The starting design was an 87-residue minibinder, modelled with its first helix lying across the C-terminal helices of a BTB domain-containing protein from the Pooideae grasses.

Target sequence: MSSSGAHQAGGQSSRSASPITADWSSGHLHLKIHGYSGTTNLPTGQFSSDYFSLGGHRWRVDYYPNGVRADVADYISLCLVLAQDAPPPVKVQCELSLVSESGEEHVVPPVAWAWVDTFFSPYGRLCCSRRAVLEASKHLGPDGSLTIRCDVIKKFAPEEIAAFVPVHPSDLARNLGELLETGKGADVVFEVGGKTFAAHRCVLAALSSVFAAELFGPMKESNTAPGVVRIPDMDPEVFKALLHFAYTGSLPEIPKERESMAFQHLLVAADRYKMERLKLICEQKLCEHIDRDTVASIFAVAGQHHCAGLKKACFRFVDCPENLVALLGSDSFKHLIRSCPDLVSELVELVAKAMKP

Starting binder sequence: MMTLEERLEKALRFLAEFRIFRKEFRESLKGRIQFLRTPGTRKFVVDFGGDEEVLESLRKLLKKFNLEFYQDDDGNIFFIFPFYEDD

In silico complex, binder last:
């Protein structure tokens, strides 16, 4: 039926006999195509209106009585084209419609196009209608003309709107971090390594299925009145970082000299509470800390906590022969072999396979 | 009798040093190392045209790890690393 789409407009076509005139007498732009039947009898053709001003810009309409290509020759086509002198992009609300004969205002016109579009010269917006549908309608005037109403209204482009009303980045993380820091509305207290941390059960349950089960499951934790939960075997600074992440989605700054051990402990804590994103952040950060002094301990953590990516990074590091020799000469290697023999067996197989020609 | 840990450590340490050996003598060893597939073992064959420096270095490495080896009349060294499991 009718359709519209982007089209690369050519230059203004031959002007030896343009049948298109503009009429403003109704308060709207009407483009009248004179002698419509005669235009459809031409083997090929494009007719262009004069330029006209609408929506703060200059436009023309190109008329294709037999379509823009041979495969749409049974269509008439109209192309709304932005004049070259407008700086792109130009965003407008457009409507092109056939003006019906008097007395047929209740039927939705079979040929009408309404859209919001962004124009770049020389590209235009192509609107198509089957010729048979148009000719079966009552849109031809008594003089054999076809009249097109054209409306163009300026719309602001997204970048213009952003300049008028800049929206700052989300402050949700900052606001939730303040909630944790003030403890306002806290409904649970954790005791970790002799320190206490006030928190919000719903936030923790949203981030961790382990916390959800422990805080909202069978009445055991709710019966630790007045809502104190003891966390064994964790450094209070690790738990503090875990809480900070739960509320803000980020980690507090950790001194560089302590990063490797801190992220190893935090990875273990993240795994314990099934906080997958935090675990992956720790894995990624630990990849930065792989060196000859750390690779044995990082490797052990990766094997023990099923860190596939971190384990792959450790294998890649010891793929260098000198790094492998350094690992083997370390005191940490004896601990690794004792605690993770399956991992070391996997390393033997990987190194042996790499020696094949 | 060696424990699993001792066997893994010996295997890995040998492989690490053998990789260094191959890197140091890469030009002399180009295309001269072959693997023979046997169930439960992997044989390494190093075939040289009589470069005595390379051969002596390899013999020292094999003796360091107490690995038996055979050297034929053409100077080829054959040794087995039986800890490596078959594909």
């Amino acid at each position: 039926m009718s359709s519209s789409g982007a089209h690369q407009a050519g230059g203004q076509s031959s002007r030896s006999a343009s049948p298109i005139t503009a009429d403003w007498s109704s308060g709207h732009l009407h483009l009248k195509i004179h002698g419509y039947s005669g235009t459809t009898n031409l083997p090929t053709g494009q007719f262009s209106s004069d330029y006209f001003s609408l929506g703060g810009h200059r436009w023309r309409v190109d008329y294709y009585p037999n379509g823009v290509r041979a495969d749409v020759a049974d269509y008439i086509s109209l192309c709304l084209v932005l004049a070259q002198d407008a700086p792109p992009p130009v965003k407008v609300q457009c409507e092109l419609s056939l003006v019906s004969e008097s007395g047929e205002e209740h039927v939705v016109p079979p040929v009408a196009w309404a859209w919001v579009d962004t124009f770049f010269s020389p590209y235009g917006r192509l609107c198509c209608s089957r010729r048979a549908v148009l000719e079966a309608s009552k849109h031809l005037g008594p003089d054999g003309s076809l009249t097109i109403r054209c409306d163009v209204i300026k719309k602001f482009a997204p970048e213009e709107i952003a300049a008028f009303v800049p929206v700052h980045p989300s402050d949700l993380a900052r606001n939730l971090g303040e909630l944790l820091e003030t403890g306002k509305g806290a409904d649970v207290v954790f005791e970790v390594g002799g320190k206490t941390f006030a928190a919000h059960r719903c936030v923790l349950a949203a981030l961790s299925s382990v916390f959800a089960a422990e805080l909202f499951g069978p009445m055991k934790e709710s019966n630790t009145a007045p809502g104190v939960v003891r966390i064994p075997d964790m450094d209070p600074e690790v738990f503090k970082a875990l809480l900070h992440f739960a509320y803000t989605g980020s980690l507090p700054e950790i001194p560089k000299e302590r990063e490797s051990m801190a992220f190893q402990h935090l990875l273990v804590a993240a795994d314990r509470y099934k906080m997958e994103r935090l675990k992956l952040i720790c894995e990624q950060k630990l990849c930065e800390h792989i060196d000859r002094d750390t690779v044995a301990s990082i490797f052990a953590v990766a094997g023990q906590h099923h860190c596939a990516g971190l384990k792959k990074a450790c294998f890649r590091f010891v793929d260098c022969p000198e790094n492998l020799v350094a690992l083997l000469g370390s005191d940490s290697f004896k601990h690794l072999i004792r605690s993770c023999p399956d991992l070391v067996s996997e390393l033997v197989e990987l190194v042996a396979k790499a020696m094949k020609p | 009798m060696m424990t699993l840990e001792e066997r893994l450590e010996k295997a890995l340490r040998f492989l690490a040093e053998f990789r260094i050996f191959r890197k140091e003598f890469r030009e002399s060893l180009k295309g001269r190392i072959q693997f023979l597939r046997t169930p439960g073992t992997r044989k390494f064959v190093v075939d040289f045209g009589g470069d005595e420096e390379v051969l002596e270095s390899l013999r020292k490495l094999l003796k360091k790890f107490n690995l038996e080896f055979y050297q034929d009349d053409d100077g080829n060294i054959f040794f087995i690393f039986p800890f490596y499991e078959d594909d």

Every effect reported here rests on a computer model's assessment of the interface, and the structures too were predicted rather than measured.

On the binder's first helix, L12 sat among target L324, L328, F333, L347 and V348, while L15 lay against V351, A352 and M355. Binder R19 and K23 formed salt bridges with target D319 and E322, and the binder's strands placed F35 and F44 against the end of the target chain. Mutations below are always in the binder, and each mutant was compared with the parent, the best design up to that point.

K30T replaced a loop lysine that had no steady contact with the target. The predicted effect was neutral, and the parent was kept. T30 also stayed clear of the target, and although a few contacts shifted elsewhere, this position seemed to contribute little.

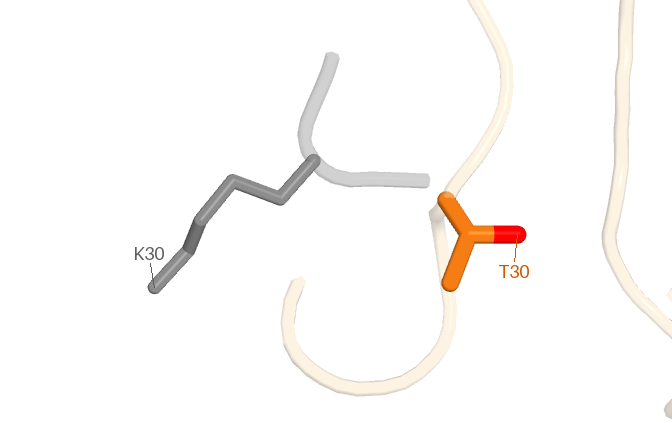
K30T, with the old binder laid onto the new pose and no target residue near enough to draw; close-ups show old side chains in gray, new ones in orange and target residues in blue. The close-ups each come from a single predicted structure, whose polar contacts are dashed; the text follows the consensus of the predictions, so the two can differ.

L8F+A11I+A16S+R19W altered the first helix. L8 had rested on target S345, A11 had grazed V348, and A16 had touched L324. R19 had lain against P321, V351 and M355, holding D319 by a salt bridge and a backbone hydrogen bond. The modelled interaction got weaker, and the mutant was dropped. It could not be placed reliably on the target, so its contacts were unknown. Added bulk and the loss of the positive charge beside D319 were both plausible causes.

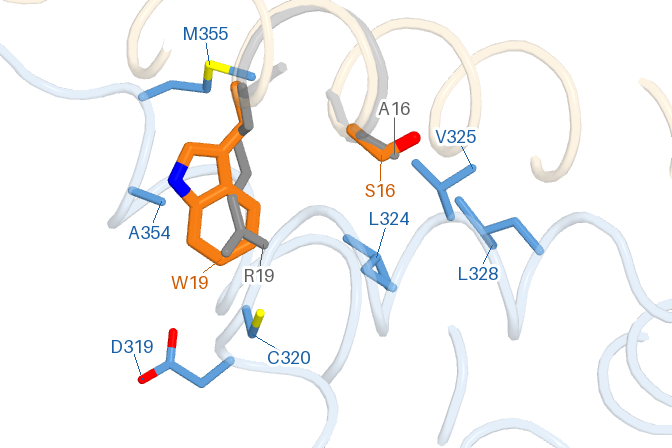
R19W and A16S, shown with target D319, L324, V325, L328 and M355.

L8Y+Y84W put larger aromatic side chains in place of the leucine on target S345 and a loop tyrosine with no lasting target contact. The predicted effect was negative, leaving the parent unchanged. No dependable pose emerged. An aromatic ring at position 8 may have fitted poorly between the helices, but neither mutant carrying one tested it alone.

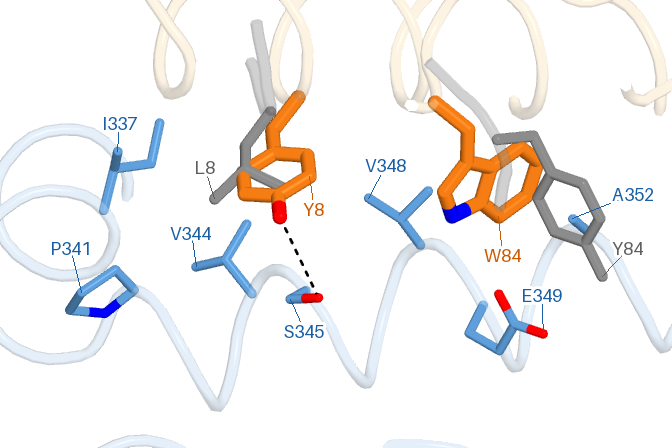
L8Y and Y84W, shown with target I337, P341, V344, S345, V348 and E349.

R19F+I20A+F44E+Y84F changed the arginine paired with target D319, the isoleucine on P321, the phenylalanine on M355 and the unengaged loop tyrosine. This combination weakened the modelled interaction and was set aside. Its position on the target was uncertain. Losing a salt bridge, trimming a nonpolar contact and putting a carboxylate beside methionine could each have been costly.

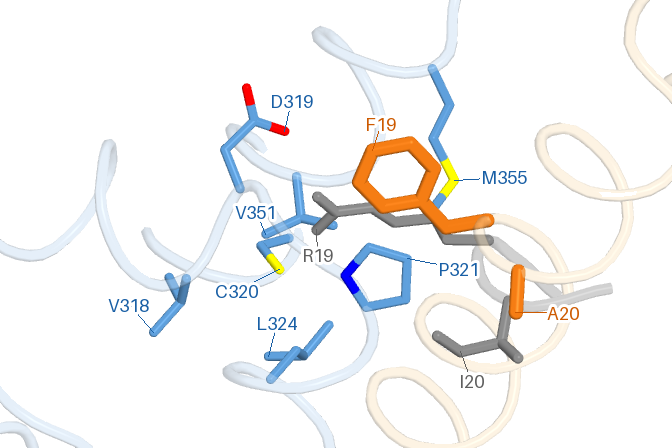
R19F and I20A, shown with target D319, P321, L324, V351 and M355.

I20V shortened the side chain that touched target P321. The modelled interaction was essentially unchanged, and the parent retained isoleucine. V20 made no steady contact, and R19 lost its salt bridge with D319, while binder L15 gained V348 and R19 gained L324. Either the lost contacts mattered little or the new ones made up for them.

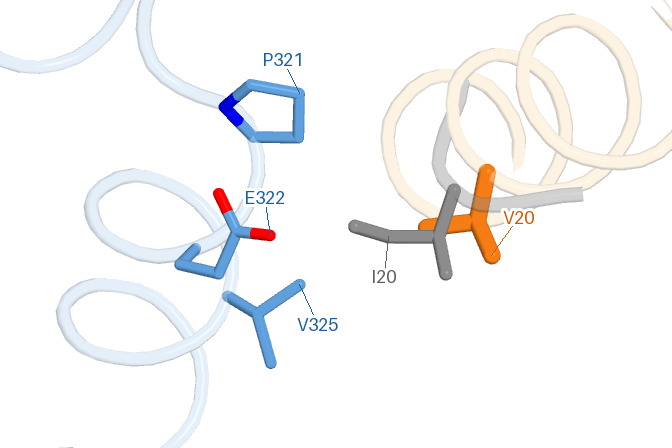
I20V, shown with target P321, E322 and V325.

F35Y+F83P changed a strand residue that had lain against target M355, K356 and P357, along with a loop residue lacking steady target contact. The predicted effect was strongly positive, and this mutant became the parent. Y35 sat against A352 and K353 and hydrogen-bonded to E349, while P83 made no steady contact. Binder L8 gained I337, and A11 and L15 both settled on V348, though L12 lost L324 and L15 lost M355.

Tyrosine keeps the aromatic ring and adds a hydroxyl, which suits a surface where a glutamate adjoins a nonpolar patch. That may have anchored the strand, but proline could also have helped by restricting the loop, and the two were never separated.

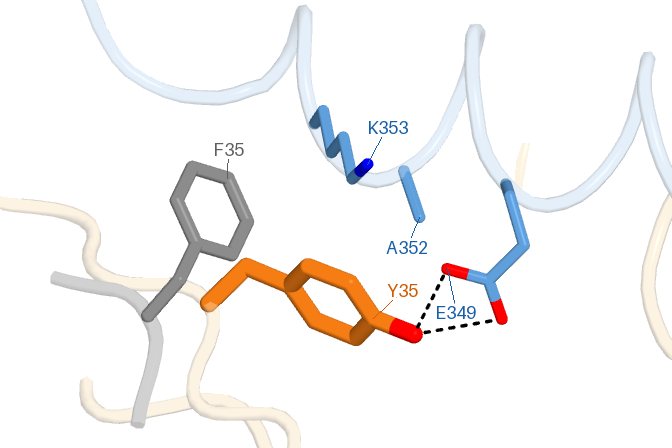
F35Y, with the old binder laid onto the new pose, shown with target E349, A352 and K353.

R19K exchanged one basic residue for another. In this parent, the arginine touched target D319, P321 and M355, with both a salt bridge and a backbone hydrogen bond to D319. The modelled interaction got stronger, so K19 was carried forward. Lysine kept all those contacts, and binder E5 gained I337 while I20 touched P321 again. The slimmer side chain may have let the helix seat better, although the contacts at position 19 itself did not explain the gain.

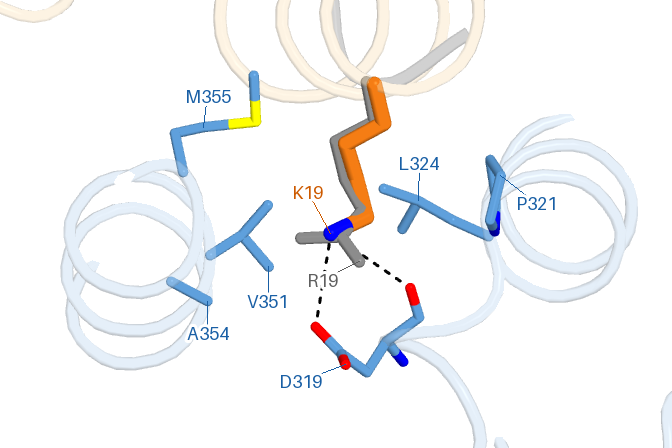
R19K, shown with target D319, P321, L324 and M355.

R13N+I33T replaced an arginine that lay against target L328 and hydrogen-bonded to its backbone, together with a strand isoleucine that touched M355. A large negative effect was predicted, and the parent stayed. The model found no reliable placement for the mutant. Asparagine may have been too short to reach the L328 backbone, and threonine offered methionine less nonpolar surface.

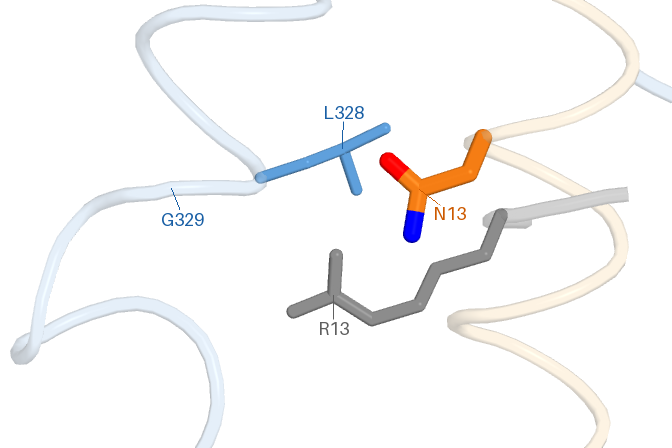
R13N, shown with target L328 and G329.

Y35N+R42K changed two residues that engaged target E349. Y35 had hydrogen-bonded to it while touching A352, K353 and K356, and R42 had formed a salt bridge with it. The modelled interaction became much weaker, and neither mutation was kept. N35 and K42 both lacked steady target contacts, and binder E5, R22 and I33 also lost interactions. Asparagine's shorter reach and lysine's smaller charged head probably served E349 poorly. Keeping a positive charge at 42 was not enough to hold the salt bridge in this mutant.

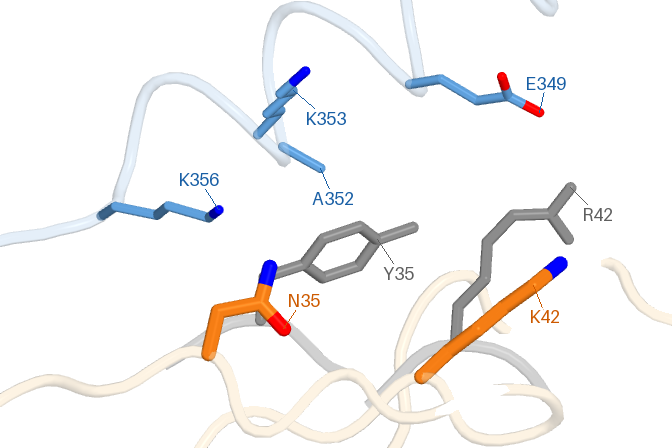
Y35N and R42K, shown with target E349, A352, K353 and K356.

E5A+E9R+Y35R+F44Y spanned the helix and strands. E5 had touched target I337 and R338, E9 had rested on F333, Y35 had held E349 and the nearby helix surface, and F44 had covered A352 and M355. The predicted effect was strongly negative, so the parent remained. With no trustworthy pose, the cause stayed open. The mutations made the binder more positive near target R338, K353 and K356, and they also removed the ring at position 35.

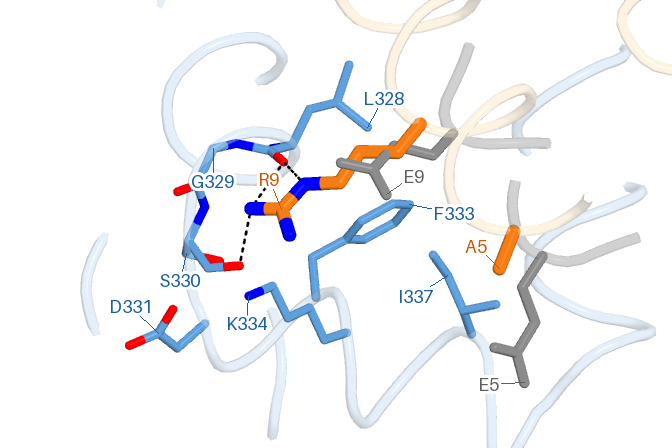
E9R and E5A, shown with target D331, F333, K334 and I337.

E5W changed only the glutamate lying against target I337 and R338. It made the modelled interaction far weaker and was discarded. The mutant could not be positioned with confidence, but here the loss belonged to a single mutation. Glutamate can rest its methylene groups on isoleucine while offering a negative charge near arginine. Tryptophan lacks that charge and may have been too bulky for this edge of the site.

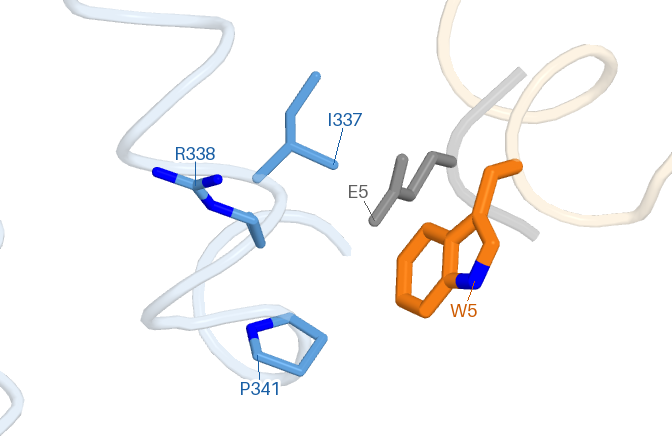
E5W, shown with target I337, R338 and P341.

L8K+R13K placed lysines at two helix positions. By now L8 was nestled among target I337, P341, V344 and S345, and R13 still held the L328 backbone. The effect was predicted to be sharply negative, and the parent was retained. No reliable pose was obtained. A charge in the largely nonpolar pocket around position 8 was a likely liability, though lysine may also have failed to reproduce arginine's hydrogen bonding at 13.

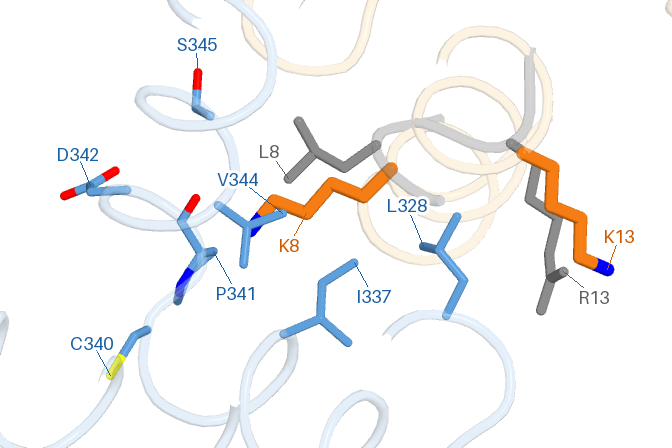
L8K and R13K, with the mutant laid onto the earlier design's pose, shown with target L328, I337, P341, V344 and S345.

R22L+F44L changed two residues beside target M355. R22 had touched it and hydrogen-bonded to the backbone of A354 and M355, while F44 had covered A352 and M355. The modelled interaction weakened, and the mutant was not adopted. L22 only brushed M355, and L44 had no steady contact. Binder L15 and F81 picked up M355, but I33 lost it, and K23 lost its salt bridge with E322. Leucine's side chain cannot hydrogen-bond to the carbonyls exposed at a helix end, and it reaches less far than phenylalanine, so either change could have contributed.

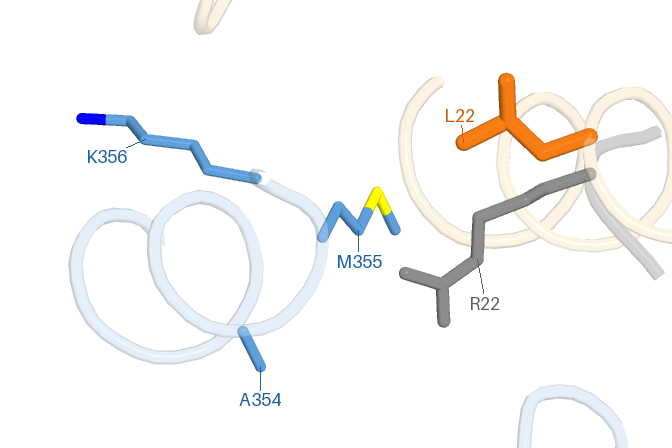
R22L, shown with target A354, M355 and K356.

L4R+E17D+K23R+T38E changed a leucine that grazed target P341, a lysine paired with E322, and two residues, E17 and T38, with no steady target contact. The predicted effect was positive, and the mutant became the new parent. R4 lay against P341 and formed a salt bridge with D342. R23 kept the pairing with E322, while D17 and E38 stayed unengaged. The new salt bridge was the most visible explanation, although L4R was never tested alone.

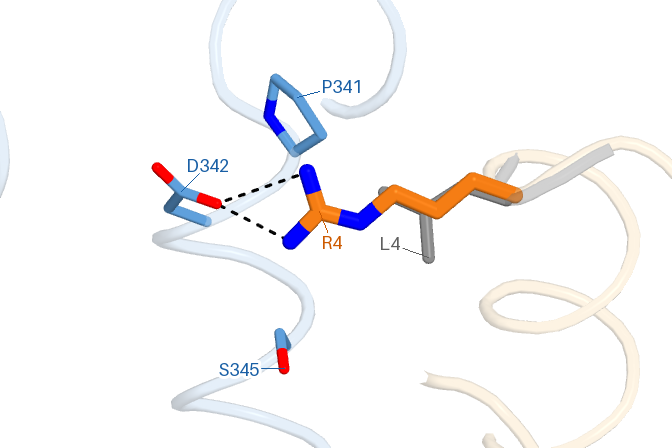
L4R, shown with target P341, D342 and S345.

G31F+R42N replaced a loop glycine that just reached target P357 and the arginine paired with E349. The modelled interaction got weaker, so the parent stood. Neither new residue contacted the target steadily. Binder L8 also lost I337 and V344, and R22 lost its hydrogen bond to A354. Removal of the E349 salt bridge, which R42K had also lost, may have loosened the pose, but replacing glycine could have strained the loop as well.

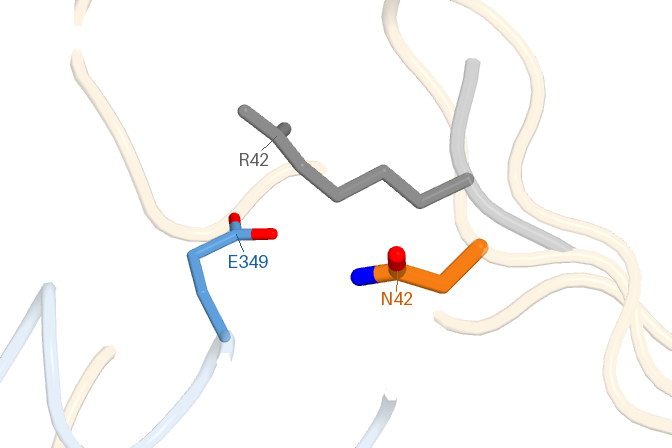
R42N, shown with target E349.

The best design overall carried L4R+E17D+R19K+K23R+F35Y+T38E+F83P. Its modelled interaction was much stronger than that of the starting design, and its interface was predicted with confidence.

Final binder sequence: MMTREERLEKALRFLADFKIFRREFRESLKGRIQYLREPGTRKFVVDFGGDEEVLESLRKLLKKFNLEFYQDDDGNIFFIFPPYEDD

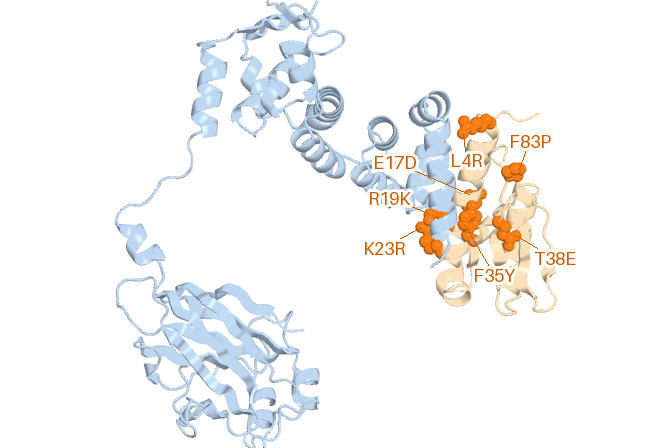
The whole final complex, with the target in pale blue, the binder in pale orange and the side chains that differ from the start as orange spheres.

For this target, the predictions favored a helix with a nonpolar face of modest side chains. Binder L8, A11, L12, L15 and A16 covered the surface formed by target L324, L328, F333, I337, V344, V348 and V351. Binder F18, I33 and F44 gathered around M355.

Around that core, the favored design placed basic residues opposite the target's acids: R4 at D342, K19 at D319 and R23 at E322. Lysine was preferred to arginine at 19. R13 and R22 supplied hydrogen bonds to the target backbone, and E5 lay beside I337 and R338. Target E349 was a polar focus, engaged by binder Y35, R37, R42 and Y84.

The predictions most clearly disfavored tryptophan at 5. They also argued against aromatic or charged residues at 8, aromatics at 19, and replacing R13, R22, Y35, R42 or F44, though that evidence came from combined mutations. Threonine at 30 and valine at 20 were tolerated without predicted benefit.